# Mutations in a helical minibinder against Expansin-B6

The binder covered a surface of Arabidopsis thaliana Expansin-B6 where strands and loops form a hydrophobic patch with polar and charged edges. All structures and binding outcomes here were computed from models of the interface, not measured.

Target sequence: QNETTDGAGWGTAGVTWYGEPLGAGSTGGACGFAVANPPLYGMVSAGGPSVFNNGIGCGTCFQILCNGHPACSRRPITVTITDECPGGPCASEPAHFDLSGKAMGALARPGQGDRLRSAGVLRVYYIRVECLYRRTNIAFRMDPGANPYYISFVVEYENGDGDLAYTEIQPAGGTFIPMQEMRSAVWKVNSGSPLTGPFNIRLTSAESHNVVVAYNVIPANWKPNETYRSVVNFK

Starting binder, 68 residues: GILELLKEAYQKAKELYAFLDKLKKAYEEADGGSGKLNEEIRATKRMMTEVGLKIILLKSDIKEEEAK

Backbone model:
């Protein structure tokens, strides 16, 4: 947006931070992810309206660069969008990231994190990037209320685009059935007859339209609230 | 100088990115929606991101030097 930078592909935004100064911001957020655990390690952000985009932005990854404050490291950090920031500074500018305290500190030179955390709204450059969770496979955490007539889960740790265009579930002996995305990273399907595992899950990434299938990832004896890790991820 | 060459490199990469996207759409129409050229498009986007970063930092360095 700045004519003097000619855009160079990066946008400009304001950043703030929330939660504990060295923390993950929260325990979860509007997207439904576990934010403190590997592979996110608390390197997360809430997005203002243009970034969260009514949940469509859940799971997307951004590089953030601060360069205008003496404490800035001049090295970009990468964060995953995990939450909504709908008001205040988040809503008052075209793009805004409300970083975890850990991510805010990571913008700084070693030992300088508190200087950035006390700066108020900081001007940064940002750009959407591929998510890269090294040595990580896609996981499915079953909804606590899931049952054979209502299958619902969070899909976590997608490499690449970070967000999904489609999620499909294939019960034993059946065909792939489309699931509905909730305003988050949660997908669901209701059925008038019981859906029987083991289940295959087919995922299609939102921008690249790459497809992966997690075969037999959810076993026949699956339990609500359990996490099932696949052996696949996007490349 | 270096800044102008970086800007030129960025612009050429952006043009390549747009052309690859057109070519991908053509393959998808002919081939029923295959994922052809995804790796090439991603690599071009990564190059644009990296060159853009270099431009931002060099502009900052030039501005700081002029202020001395």
């Amino acid at each position: 947006q700045n004519e003097t930078t000619d855009g160079a592909g990066w946008g400009t935004a304001g950043v703030t931070w929330y939660g504990e100064p060295l923390g993950a911001g929260s325990t979860g957020g509007a997207c439904g992810f576990a934010v403190a655990n590997p592979p996110l390690y608390g390197m997360v952000s809430a997005g203002g309206p243009s970034v969260f985009n009514n949940g469509i932005g859940c799971g997307t990854c951004f590089q953030i660069l601060c360069n205008g404050h003496p404490a800035c490291s001049r090295r970009p950090i990468t964060v995953t969008i995990t939450d909504e920031c709908p008001g205040g500074p988040c809503a008052s500018e075209p793009a805004h990231f409300d970083l975890s305290g850990k991510a805010m500190g990571a913008l700084a030179r070693p030992g300088q994190g508190d200087r950035l955390r006390s700066a108020g709204v900081l001007r940064v450059y940002y750009i959407r990037v591929e998510c890269l969770y090294r040595r990580t496979n896609i996981a499915f955490r079953m909804d606590p209320g899931a049952n054979p007539y209502y299958i619902s889960f969070v899909v976590e740790y997608e490499n690449g685009d970070g967000d999904l265009a489609y999620t499909e579930i294939q019960p034993a002996g059946g065909t792939f059935i489309p699931m509905q995305e909730m305003r988050s990273a949660v997908w669901k399907v209701n059925s008038g007859s019981p859906l029987t595992g083991p289940f295959n899950i087919r995922l299609t990434s939102a921008e690249s339209h790459n497809v992966v299938v997690a075969y037999n990832v959810i076993p026949a004896n699956w339990k609500p609230n359990e996490t099932y890790r696949s052996v696949v991820n996007f490349k | 100088g270096i800044l102008e060459l970086l800007k030129e490199a960025y612009q050429k990469a952006k043009e390549l990115y747009a052309f690859l996207d057109k070519l991908k759409k053509a393959y998808e129409e002919a081939d029923g929606g295959s994922g052809k050229l995804n790796e090439e498009i991603r690599a071009t986007k990564r190059m644009m991101t990296e060159v853009g970063l270099k431009i931002i930092l060099l502009k900052s360095d030039i501005k700081e030097e002029e202020a001395k």

The binder's second helix laid Thr49, Leu53 and Ile56 across target Trp10, Leu65, Pro76, Tyr125 and Ile127. On one side, binder Arg42 and Arg46 met target Glu130; on the other, binder Ser60 and Asp61 reached target Asn67 and Arg74, respectively.

1. Tyr10Arg and Ser60Gln together improved predicted binding and were carried forward. In the first helix, Tyr10 had rested against target Ala8 and Gly9, hydrogen-bonding to the latter's backbone, whereas the positively charged arginine formed a salt bridge with target Asp6. Gln60 kept the serine's hydrogen bond to target Asn67. The binder also shifted on the surface, and neither mutation could be credited alone.

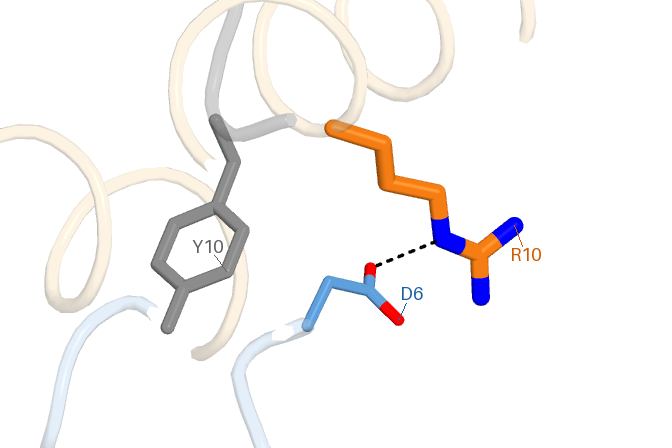
Tyr10Arg near target Asp6, with the old binder laid onto the new pose, the old side chain gray, the new one orange and the target residue blue. The close-ups each come from a single predicted structure, whose polar contacts are dashed; the discussion ignores those that don't recur across predictions.

2. With Arg42Asn, Ile55Ser, Leu57Trp and Asp61Trp, all in the second helix, the design was predicted to bind worse than the best design so far. Asn42 replaced a salt bridge to target Glu130 with a hydrogen bond, and Trp61 lost the salt bridge to target Arg74. In a shifted pose, Ser55 and Trp57 traded packing for hydrogen bonds to the backbones of target Gly7 and Arg74. The lost charge pairs may have contributed, and the mutations were dropped.

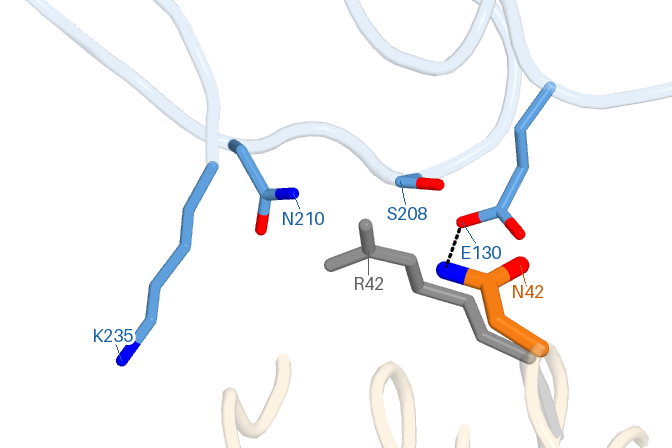
Arg42Asn with target Glu130, Ser208, Asn210 and Lys235.

3. Leu5Gln, Asn38Leu, Leu53Val and Gln60Glu reduced predicted binding and were not kept. Binder position 5 lay outside the interface, Leu38 gave up a hydrogen bond to target Asn210, and Val53 stayed on the hydrophobic patch. Glu60 hydrogen-bonded to target Asn67 and Tyr125, while binder Lys45 replaced Arg46 as a partner of target Glu130. These mixed changes identified no clear cause.

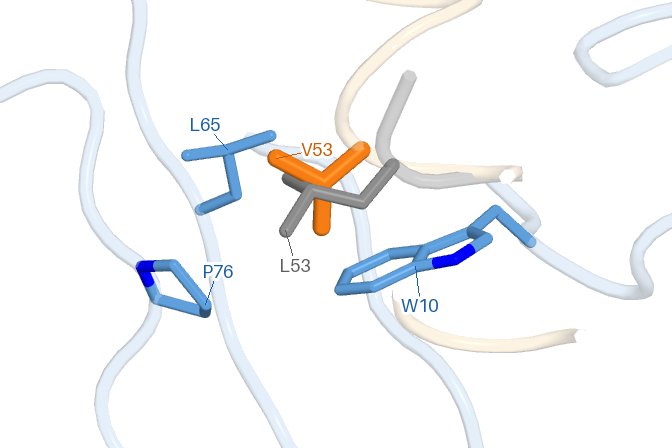
Leu53Val with target Trp10, Leu65 and Pro76.

4. The pair Glu40Gln and Lys59Pro was predicted to be slightly harmful and was discarded. Binder position 40 made no lasting contact in either form. Proline, which tends to disrupt helices, removed the hydrogen bond from Lys59 to the backbone of target Thr4. Packing against target Thr5 passed from the binder's second helix to its first, perhaps offsetting part of the loss.

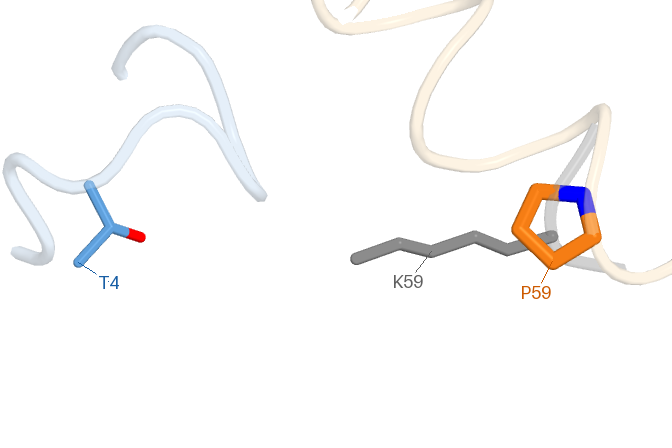
Lys59Pro beside target Thr4.

5. Ala13Tyr, Arg42His, Thr49Met and Gly52Lys were expected to reduce affinity greatly and were rejected. The variant could not be placed reliably, so its contacts were unknown. Previously, the small Ala13 and Gly52 had grazed the target's N-terminal segment, Thr49 had sat against target Trp10, and Arg42 had paired with target Glu130. Larger side chains at 13, 49 and 52 may have crowded the interface.

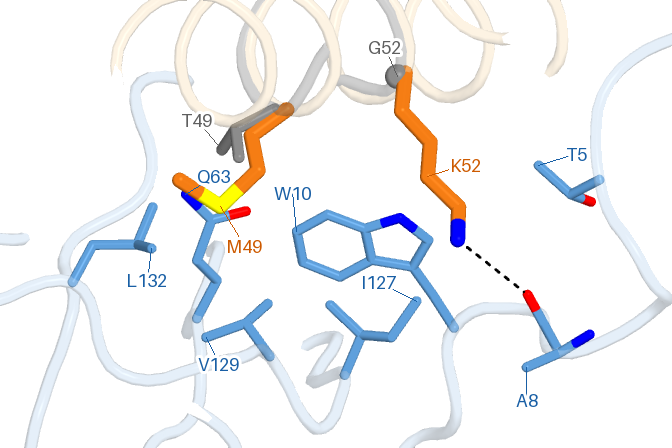
Thr49Met and Gly52Lys near target Ala8, Trp10 and Ile127, with the old binder laid onto the new pose.

6. A variant carrying Tyr17Gln, Gly32Tyr, Asn38Leu and Leu53Val was predicted to bind more tightly and became the best design so far. In the binder's loop, Tyr32 lay against target His209, offering an aromatic ring where glycine had made no contact. Leu38 packed against target Ser208 and Asn210, Val53 added contact with target Trp10, and Gln17 largely withdrew from target Gly7. Asn38Leu and Leu53Val had also appeared in the unfavorable trial 3, so the new loop contact was a plausible, though unisolated, source of the gain.

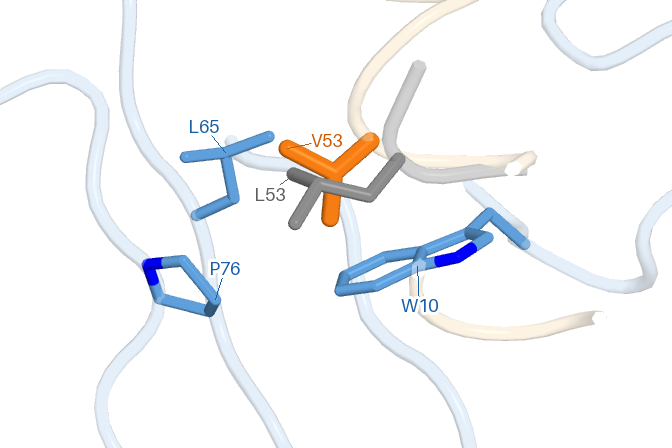
Leu53Val among target Trp10, Leu65 and Pro76.

7. Ile2Leu, Gly35Ala, Lys59Pro and Lys63Ala slightly improved predicted binding and were retained. Of the replaced residues, only Lys59 had engaged the target, at Glu3 and Asp6, and proline lost those contacts. Binder Arg10 also released target Asp6, while Gln60 gained hydrogen bonds to target Arg74 and the Asn67 backbone. Alanine favors helices more than glycine does, which may have helped at position 35, but the contacts left the gain largely unexplained.

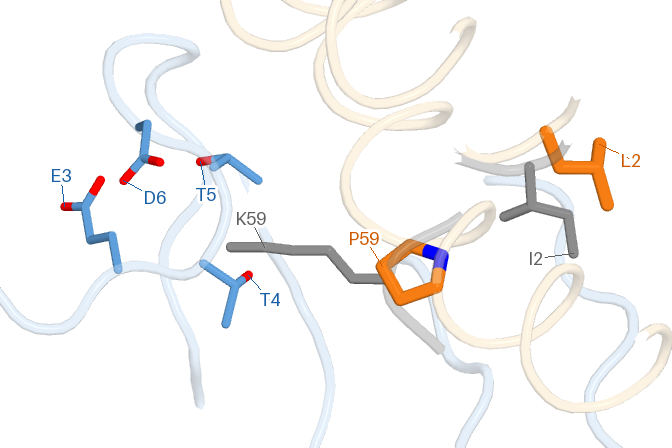
Lys59Pro and Ile2Leu with target Glu3, Thr4, Thr5 and Asp6.

8. The reversions Gln17Tyr and Val53Leu left predicted binding essentially unchanged and were not adopted. Tyr17 returned to target Gly7, and Leu53 exchanged contact with target Trp10 for Pro76 while staying on Leu65. Binder Arg10 regained its salt bridge to target Asp6. Either aliphatic side chain appeared to suit position 53.

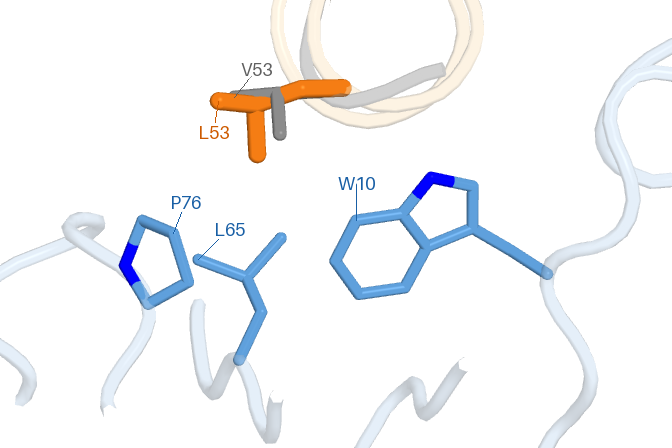
Val53Leu with target Trp10, Leu65 and Pro76.

9. After Tyr32Glu and Ile56Gln, the design was predicted to bind far more weakly and was set aside. Glu32 lost the loop's contact with target His209. Gln56 still lay against target Trp10, Leu65 and Tyr125 and added a hydrogen bond to the Gly7 backbone, but it placed a polar amide on a hydrophobic surface. Either the missing ring or the cost of stripping water from that amide could have been responsible.

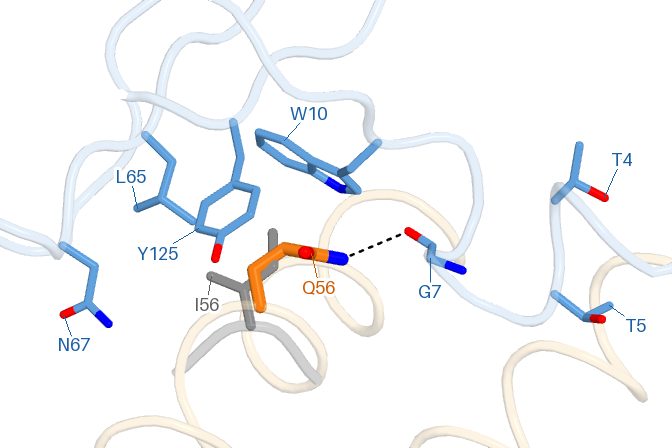
Ile56Gln with target Gly7, Trp10, Leu65 and Tyr125.

10. Leu5Gln and Arg42Gln were predicted to be harmless, and the best design so far stood. Binder position 5 again stayed clear of the target. Gln42 remained against target Glu130 but lost the hydrogen bond to the backbone of target Lys235, which instead formed a salt bridge with binder Glu39. A positive charge at 42 therefore seemed dispensable here, possibly because its neighbor compensated.

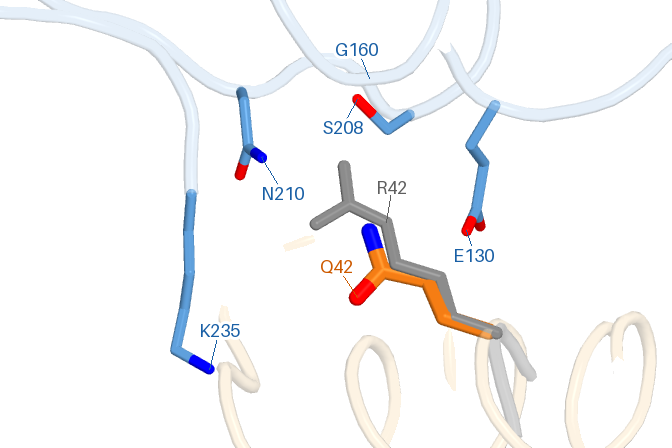
Arg42Gln with target Glu130, Gly160, Ser208, Asn210 and Lys235.

11. Together, Ala13Asn, Tyr27Thr, Ile55Ser and Gln60Thr sharply reduced predicted binding and were discarded. No dependable pose emerged. Beforehand, Tyr27 in the first helix had packed against target Ser208 and hydrogen-bonded to its backbone, Gln60 had linked target Asn67 and Arg74, and Ala13 and Ile55 had only brushed the surface. The shorter threonines may have fallen short of those partners, although no single cause could be established.

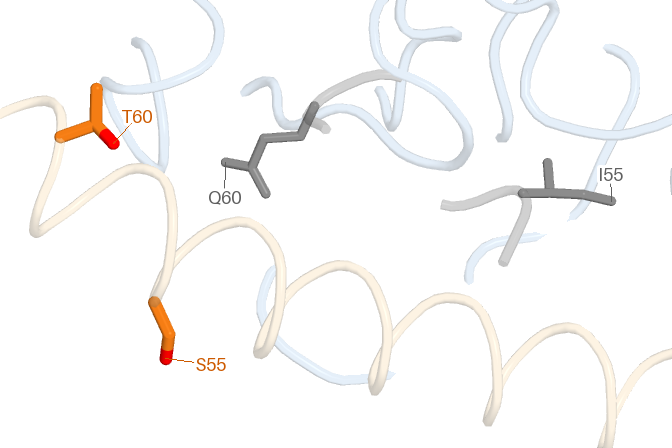
Gln60Thr and Ile55Ser, with the old binder laid onto the new pose and no target residue near enough to draw.

12. With Gln17Thr, Thr49Ile, Ile55Gln and Asp61Tyr, predicted binding was about the same, and none was carried forward. The more hydrophobic Ile49 kept the backbone hydrogen bond to target Trp10 and extended its packing to target Ile127 and Val129. Gln55 hydrogen-bonded to the backbone of target Ala8, and Thr17 made no lasting contact. Tyr61 leaned on target Arg74 in place of a salt bridge, so gains and losses may have cancelled.

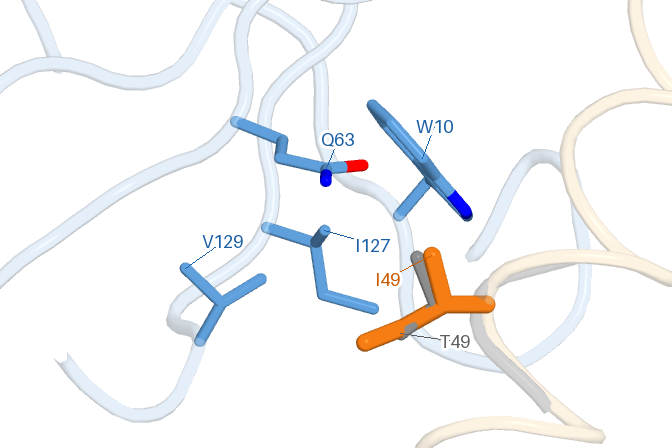
Thr49Ile with target Trp10, Gln63, Ile127 and Val129.

13. The combination of Gln17Tyr, Tyr32Gly, Thr49Ile and Gln60Ser was predicted to bind worse and was dropped. Gly32 gave up the contact with target His209, and Ser60 hydrogen-bonded to target Asn67 but no longer to Arg74. Ile49 repeated its wider packing, and Tyr17 stayed off the target. Because Gln17Tyr and Thr49Ile had each appeared in neutral trials, positions 32 and 60 were the likelier causes.

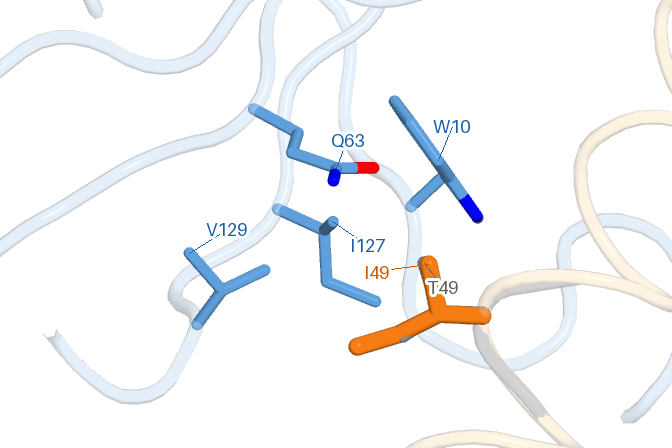
Thr49Ile beside target Trp10, Gln63, Ile127 and Val129.

14. Phe19Lys, Ala35Thr, Leu38Asn and Gln60Ser made little difference to predicted binding and were not adopted. Binder positions 19 and 35 lay off the interface, and Asn38 only skimmed target Ser208, where leucine had packed. Ser60 again reached target Asn67 without Arg74. Its tolerance here suggested that removing Tyr32 had been the main cost in trial 13.

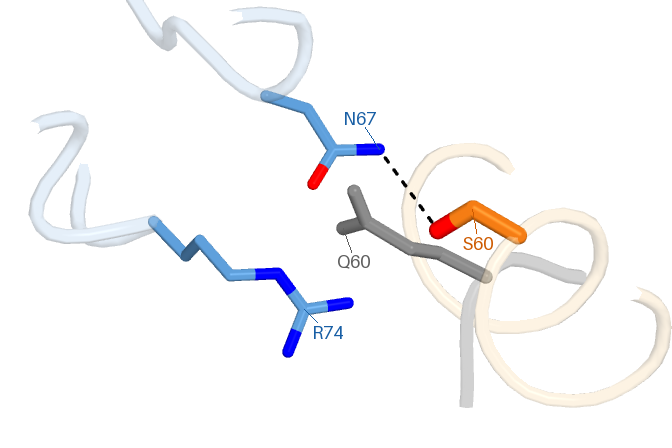
Gln60Ser with target Asn67 and Arg74.

The best design overall came from trial 7. It carried Ile2Leu, Tyr10Arg, Tyr17Gln, Gly32Tyr, Gly35Ala, Asn38Leu, Leu53Val, Lys59Pro, Ser60Gln and Lys63Ala, had a confidently modelled interface, and was predicted to bind far better than the starting binder.

Final sequence: GLLELLKEARQKAKELQAFLDKLKKAYEEADYGSAKLLEEIRATKRMMTEVGVKIILLPQDIAEEEAK

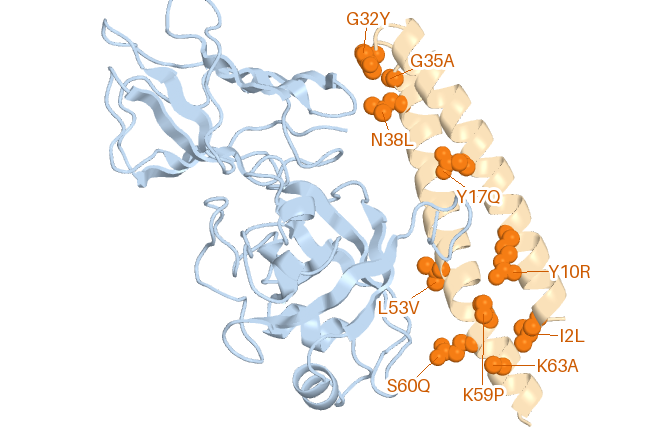
The final complex, with the target pale blue, the binder pale orange and side chains that differ from the start as orange spheres.

The predictions favored a largely nonpolar helix face over target Trp10, Leu65 and Tyr125, with threonine or isoleucine at binder position 49, valine or leucine at 53, and isoleucine at 56. They also favored aromatic cover of target Ser208 and His209 by binder Tyr27 and Tyr32, with the stronger evidence for Tyr32. At the edges, the best design paired binder Arg46 with target Glu130 and binder Asp61 with target Arg74, while arginine or glutamine served at 42 and glutamine or serine at 60. Although mutations were always tested in groups, the predictions argued against removing the ring at 27 or 32, making 56 polar, placing serine at 55, or enlarging the small residues at 13 and 52.